Student: The target is a DUF6918 family protein from Algiphilus: MTPFRECIEQSPRHDQVIRDCAVLIDSFLSNAGGVRGFALRSAVQTAQRKRPDLLERASRRVLPECLDALDPIYQIWDAEAHQDFAVHLVDIHGDHAQEAILTVIDRRAQASNHRVVQSVYRRMRDSAHRDVARVLPDFGRLLADELALQIQRA

The starting minibinder is: DDDEDDELLLIIEFTIDGEEYTLYFYEYKIVLEDSDGDTDVIEYEGERFDEANALYGLYFFIFAADDVDVEPVN

Predicted complex (target, then binder):
């Protein structure tokens, strides 16, 4: 049983997956609505003036944790008839996938040495859950395309 | 000039690769200060922030930064 993280990290297309995730983050930020979306976009755009690599860095840090969290869902798919992974992740196991990714966010907030960060995150968690649900279809498609290419290559 | 009436709502401090950064969220602008004291400013027209909406600025840095802290402004 190959771990999902290893499957993606050992791909010759791994750097491309990282860049595609960064593009996904950028697209999510560009399309986020309301004053909340504006605040998020503005903070990231301002930080990018000093750190133009910010989104790729975020992608590199977070992707392995997300792949580990999604591993049980990946193992079910890998053992079965290999239907489209996006259908499997989003349409069949969507609630489980959303909770797994939200747990990654929970752990990062809880690992902060700053109790104010933990307290603020508790106030934002419902919004974070909605954001995960919103991004999951695009993330699922990205992963499905990579897995389909790996099957063809094999 | 909006600085005279533009309230500071939130301070986000974060570290990337040993470099410290500070974001100052105001009602109508965001200021980024690096460890040398150099600043970049983005000013907005239209919608103003409040503290609750400005806190969404923190969300991304929980993932992207090596460390992040929040200094609430009463």
């Amino acid at each position: 049983m190959t771990p999902f993280r290893e499957c993606i990290e050992q791909s010759p297309r791994h750097d491309q997956v990282i860049r595609d995730c960064a593009v996904l983050i950028d697209s999510f930020l560009s399309n986020a609505g309301g004053v909340r979306g504006f605040a998020l976009r503005s903070a990231v755009q301002t930080a990018q003036r000093k750190r133009p690599d910010l989104l790729e860095r975020a992608s590199r840090r977070v992707l392995p944790e997300c792949l580990d969290a999604l591993d049980p869902i990946y193992q079910i798919w890998d053992a079965e008839a290999h239907q489209d992974f996006a259908v499997h992740l989003v349409d069949i196991h969507g609630d489980h996938a959303q909770e797994a990714i939200l747990t990654v966010i929970d752990r990062r907030a809880q690992a902060s040495n700053h109790r104010v960060v933990q307290s603020v995150y508790r106030r934002m968690r419902d919004s974070a859950h909605r954001d995960v649900a919103r991004v999951l279809p695009d993330f699922g498609r990205l992963l499905a395309d990579e897995l389909a290419l790996q099957i063809q290559r094999a | 000039d909006d600085d005279e009436d533009d309230e500071l709502l939130l301070i986000i401090e974060f570290t990337i690769d040993g470099e410290e950064y500070t974001l100052y969220f105001y009602e109508y602008k965001i200021v980024l200060e690096d460890s040398d004291g150099d600043t970049d400013v983005i000013e907005y027209e239209g919608e103003r922030f409040d503290e609750a909406n400005a806190l969404y600025g923190l969300y991304f840095f929980i993932f992207a930064a090596d460390d992040v802290d929040v200094e609430p402004v009463n």

Where do they meet?

Tutor: The site is mostly helical. The binder's sheet covers target A43, T46 and A47, its helix reaches toward target V44, L55 and M124, and its aspartates pair with target K50, R51, R57 and R61. Every structure and outcome here reflects a computed view of the interface, not a measurement.

Student: What does D69H do in the binder's fifth strand?

Tutor: It scores level with the start, which remains the running best. Aspartate hydrogen-bonds to target H114, while histidine finds no steady partner, so that bond seems dispensable.

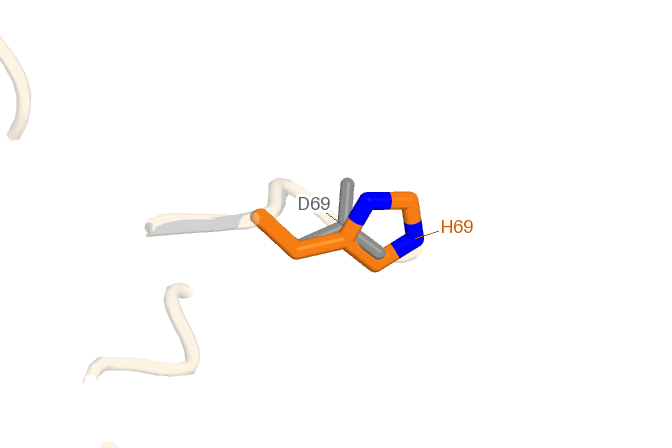
D69H, with the old binder overlaid on the new pose: old side chain gray, new orange, and no target residue (blue in other close-ups) near enough to draw. These views use one predicted model apiece and draw its polar contacts as dashes; some don't hold up in repeat predictions, and the text doesn't count them.

Student: And F14V, Y44I, G57Y and D69K together?

Tutor: That variant scores below the running best. In the binder's helix, Y57 gains a hydrogen bond to target L40's backbone. However, I44 loses target F38 and S42, K69 loses H114, and V14 loses a faint touch on A47. No single change can be blamed.

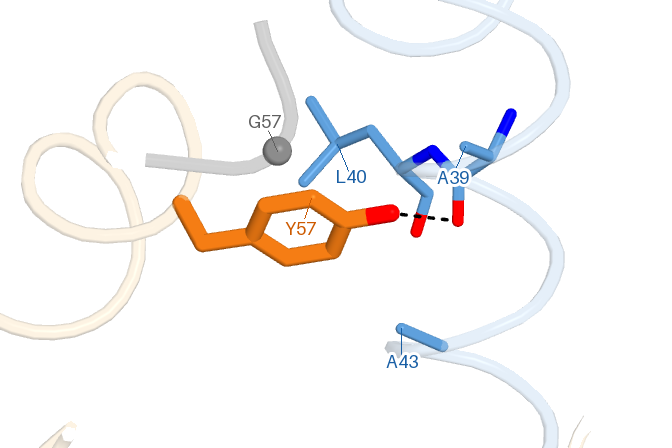
G57Y beside target A39, L40 and A43.

Student: What about L32D, in the third strand?

Tutor: It is predicted to destabilize the complex greatly. Leucine rests against target T46, A47 and K50. Aspartate holds none of them, the pose shifts, and binder D34 loses its salt bridge to K50. Burying a charge here is probably costly.

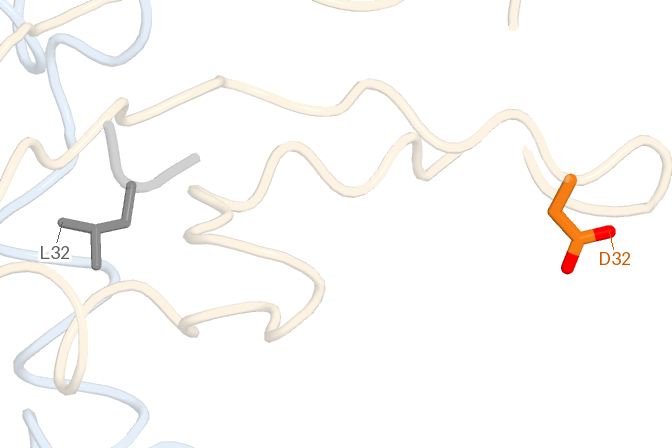
L32D, with the old binder overlaid on the new pose and no target residue near enough to draw.

Student: How does D40E fare in the fourth strand?

Tutor: It scores about the same and is not kept. The longer acid retains the salt bridge to target K50 and adds one to R49, but binder V41 loses its backbone hydrogen bond to R49. The gain and loss may cancel.

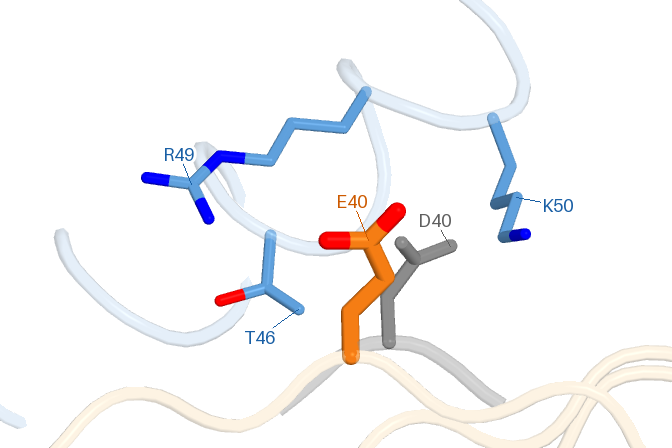
D40E with target T46, R49 and K50.

Student: And L23A, in the second strand?

Tutor: It scores far below the running best. Leucine lies against target T46, and with alanine the binder cannot be placed reliably. Its bulk may support the interface, the binder's fold, or both.

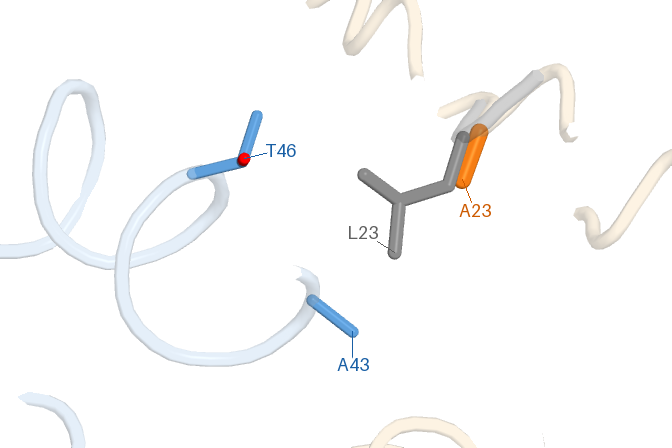
L23A overlaid on the earlier pose, near target A43 and T46.

Student: What happens with F25W, further along that strand?

Tutor: The variant roughly ties, so phenylalanine stays. The larger ring keeps target A43 and reaches A39, but binder L23 loses target T46 and binder I16 loses target R51. There seems to be room, without net benefit.

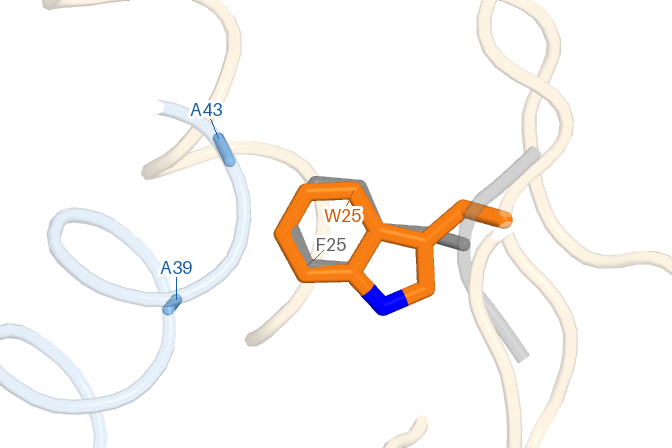
F25W beside target A39 and A43.

Student: What about A65G, in the loop after the helix?

Tutor: It is predicted to destabilize the complex. Both residues make a backbone hydrogen bond to target R61, so that contact doesn't explain it. Glycine's flexibility may loosen the loop, and neighbouring binder A64 does lose target A58.

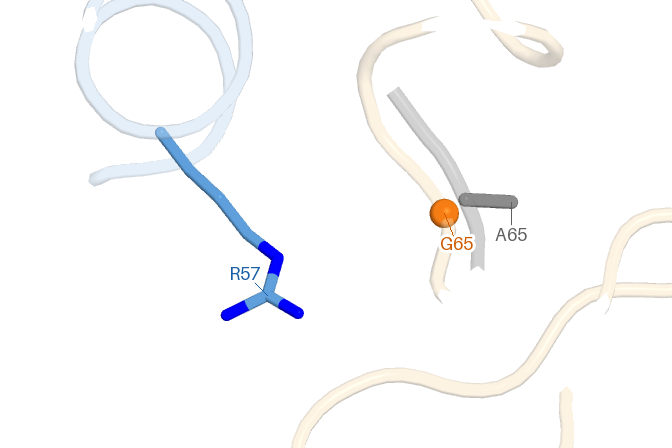
A65G near target R57.

Student: And F60W, within the helix?

Tutor: It scores below the running best. Phenylalanine nestles among target V44, L54, L55 and A58. Tryptophan reaches target I25 but gives up L54 and A58, suggesting that this hydrophobic pocket suits the smaller ring.

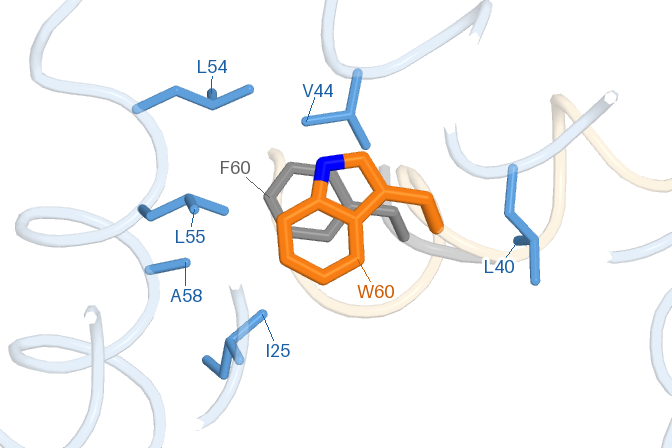
F60W among target I25, L40, V44, L54, L55 and A58.

Student: What comes of combining Y56L, I62R, D66E and V68I?

Tutor: They are predicted to destabilize the complex severely, leaving no dependable pose. Beforehand, Y56 hydrogen-bonds to target S127, D66 pairs with target R57 and R61, and I62 and V68 touch target V117. Placing arginine near target R108 could cause repulsion, but that change is not isolated.

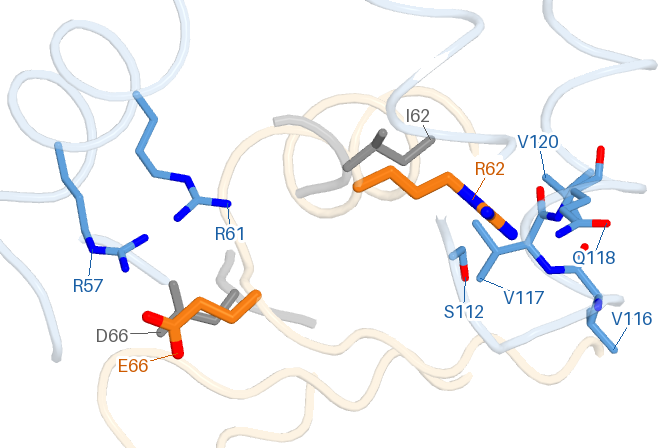
I62R and D66E overlaid on the earlier pose, with target residues including R57, R61 and V117.

Student: How about F49R, in the loop before the helix?

Tutor: It scores below the running best. The ring lies against target F38 and A39, whereas arginine makes no lasting contact, and binder Y44 also loses target S42. This nonpolar patch probably prefers a nonpolar partner.

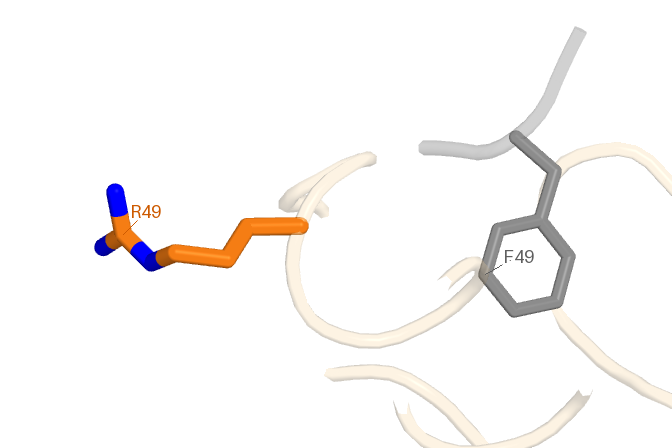
F49R, with the old binder overlaid on the new pose and no target residue within drawing range.

Student: And I16L, in the first strand?

Tutor: It is predicted to stabilize the complex and becomes the running best. Leucine keeps isoleucine's contacts with target R51 and R57 and adds L54. Branching further from the backbone apparently helps a side chain of the same size reach that hydrophobic residue.

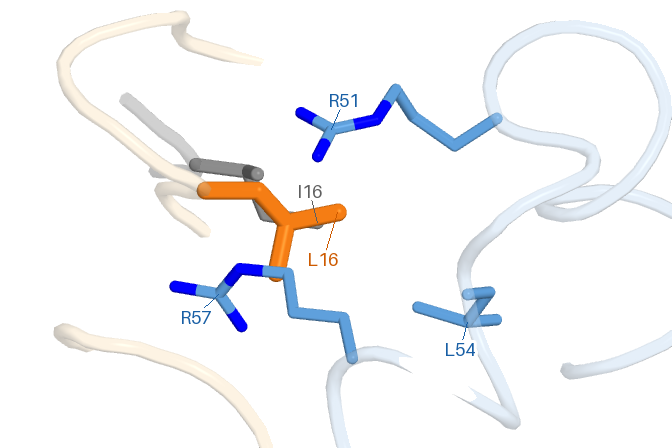
I16L with target R51, L54 and R57.

Student: Building on that, what do F14D, L32V, G57N and F61I do?

Tutor: The variant scores far below the running best, and its placement is uncertain. Binder L32 and F61 both cover target A47, so smaller replacements may leave a gap. Binder F14 and G57 only graze the target, and polar side chains there might disturb the fold. These effects cannot be separated.

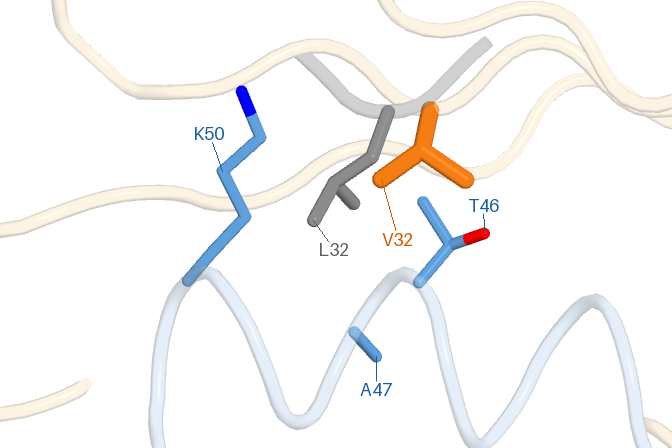
L32V beside target T46, A47 and K50.

Student: What about T39Y, D40T, Y59R and A64T?

Tutor: Together they are predicted to destabilize the complex greatly. Binder R59 forms a salt bridge with target D131 but sheds tyrosine's packing on L40, M124 and A128. Binder T40 loses the bridge to target K50, Y39 has no steady partner, and T64's backbone bond moves from target R57 to R61. Binder L16 and D17 also lose contacts with target R51. The new charge pairing apparently cannot offset all this.

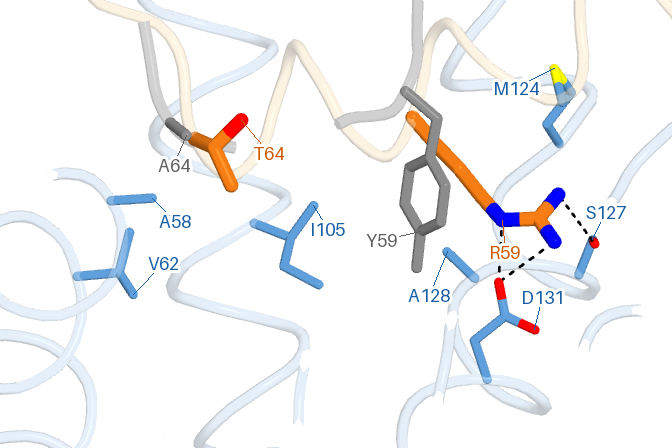
Y59R and A64T with target residues including A58, M124, S127 and D131.

Student: How does D69T compare?

Tutor: It scores on a par with the running best and is not carried forward. Threonine still touches target H114 without the hydrogen bond, again suggesting that the bond matters little.

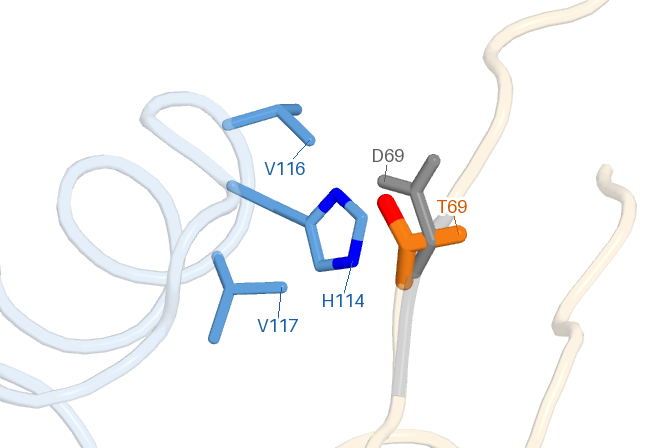
D69T near target H114, V116 and V117.

Student: And D17P, in the loop after the first strand?

Tutor: It scores far below the running best. Aspartate forms salt bridges with target R51 and R57, while proline merely brushes them and R61. The lost charge is a likely cause, though proline may also distort the loop.

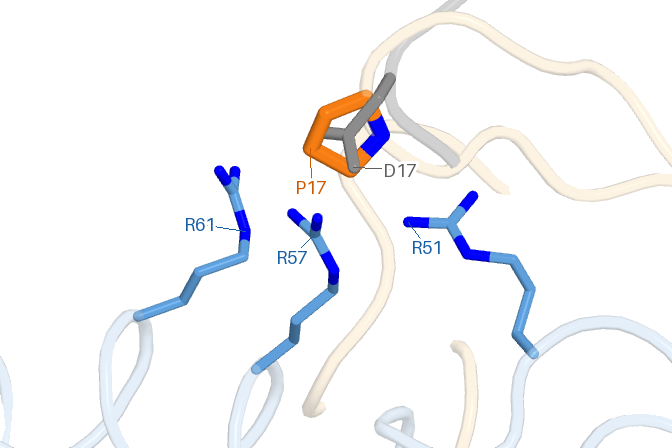
D17P with target R51, R57 and R61.

Student: What about I42K, Y44F, N53D and Y59Q?

Tutor: This variant scores above the running best and replaces it. In the fourth strand, K42 trades packing on target T46 and R49 for a hydrogen bond to Q45. Binder F44 stays against target F38 and S42 without tyrosine's hydrogen bond. Binder D53 keeps target V35 and adds R36, whose positive charge may suit it. Binder Q59 retains only target M124. The credit belongs to the group.

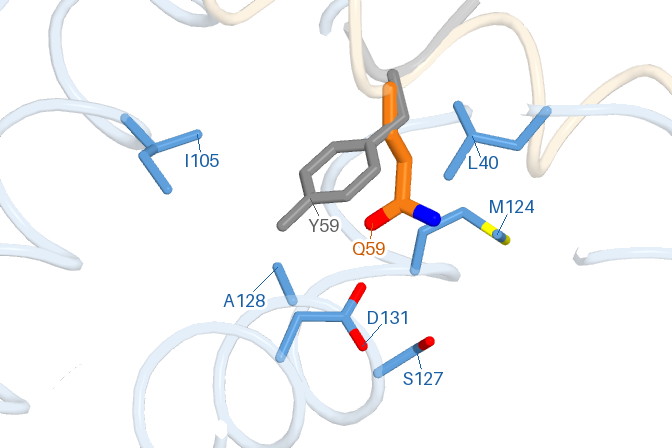
Y59Q among target L40, I105, M124, S127, A128 and D131.

Student: From there, what do F49Q, D53I, Q59N and F60Y do?

Tutor: They are predicted to destabilize the complex sharply, with no trustworthy pose to inspect. The changes remove the ring against target V35, F38 and A39, remove the acid beside R36, shorten the side chain touching M124, and bring a hydroxyl to the ring that sits among V44, L54 and L55. Any could contribute.

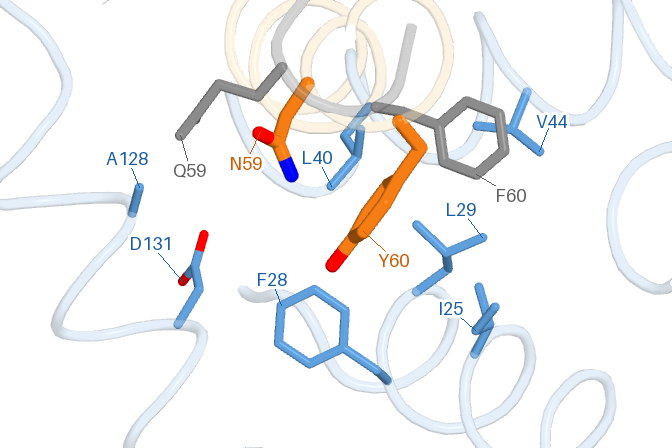
F60Y and Q59N overlaid on the earlier pose, with target residues including I25, L40, V44 and D131.

Student: Which design is best overall?

Tutor: The one carrying I16L, I42K, Y44F, N53D and Y59Q, which scores far above the start and has a confidently predicted interface: DDDEDDELLLIIEFTLDGEEYTLYFYEYKIVLEDSDGDTDVKEFEGERFDEADALYGLQFFIFAADDVDVEPVN

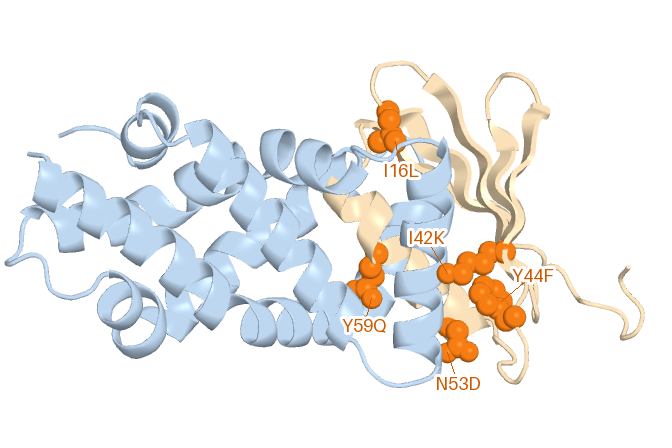
The final complex, with the target pale blue, the binder pale orange and side chains differing from the start as orange spheres.

Student: So what does this target want from a binder?

Tutor: The predictions favor well-fitted hydrophobic side chains bordered by acids. Single changes support leucine at binder position 16, reaching target L54, and at 23 and 32, over the target's A43 to K50 stretch. They also support phenylalanine at 49, against target F38, and at 60, in the target's V44, L54 and L55 pocket, along with aspartate at 17, facing target R51 and R57.

Binder K42, F44, D53 and Q59 are favored only as a set, while positions 25, 40 and 69 tolerate the single changes tried. The predictions argue against putting charge on the nonpolar patches, trimming L23 to alanine, enlarging F60, or placing proline at 17 or glycine at 65.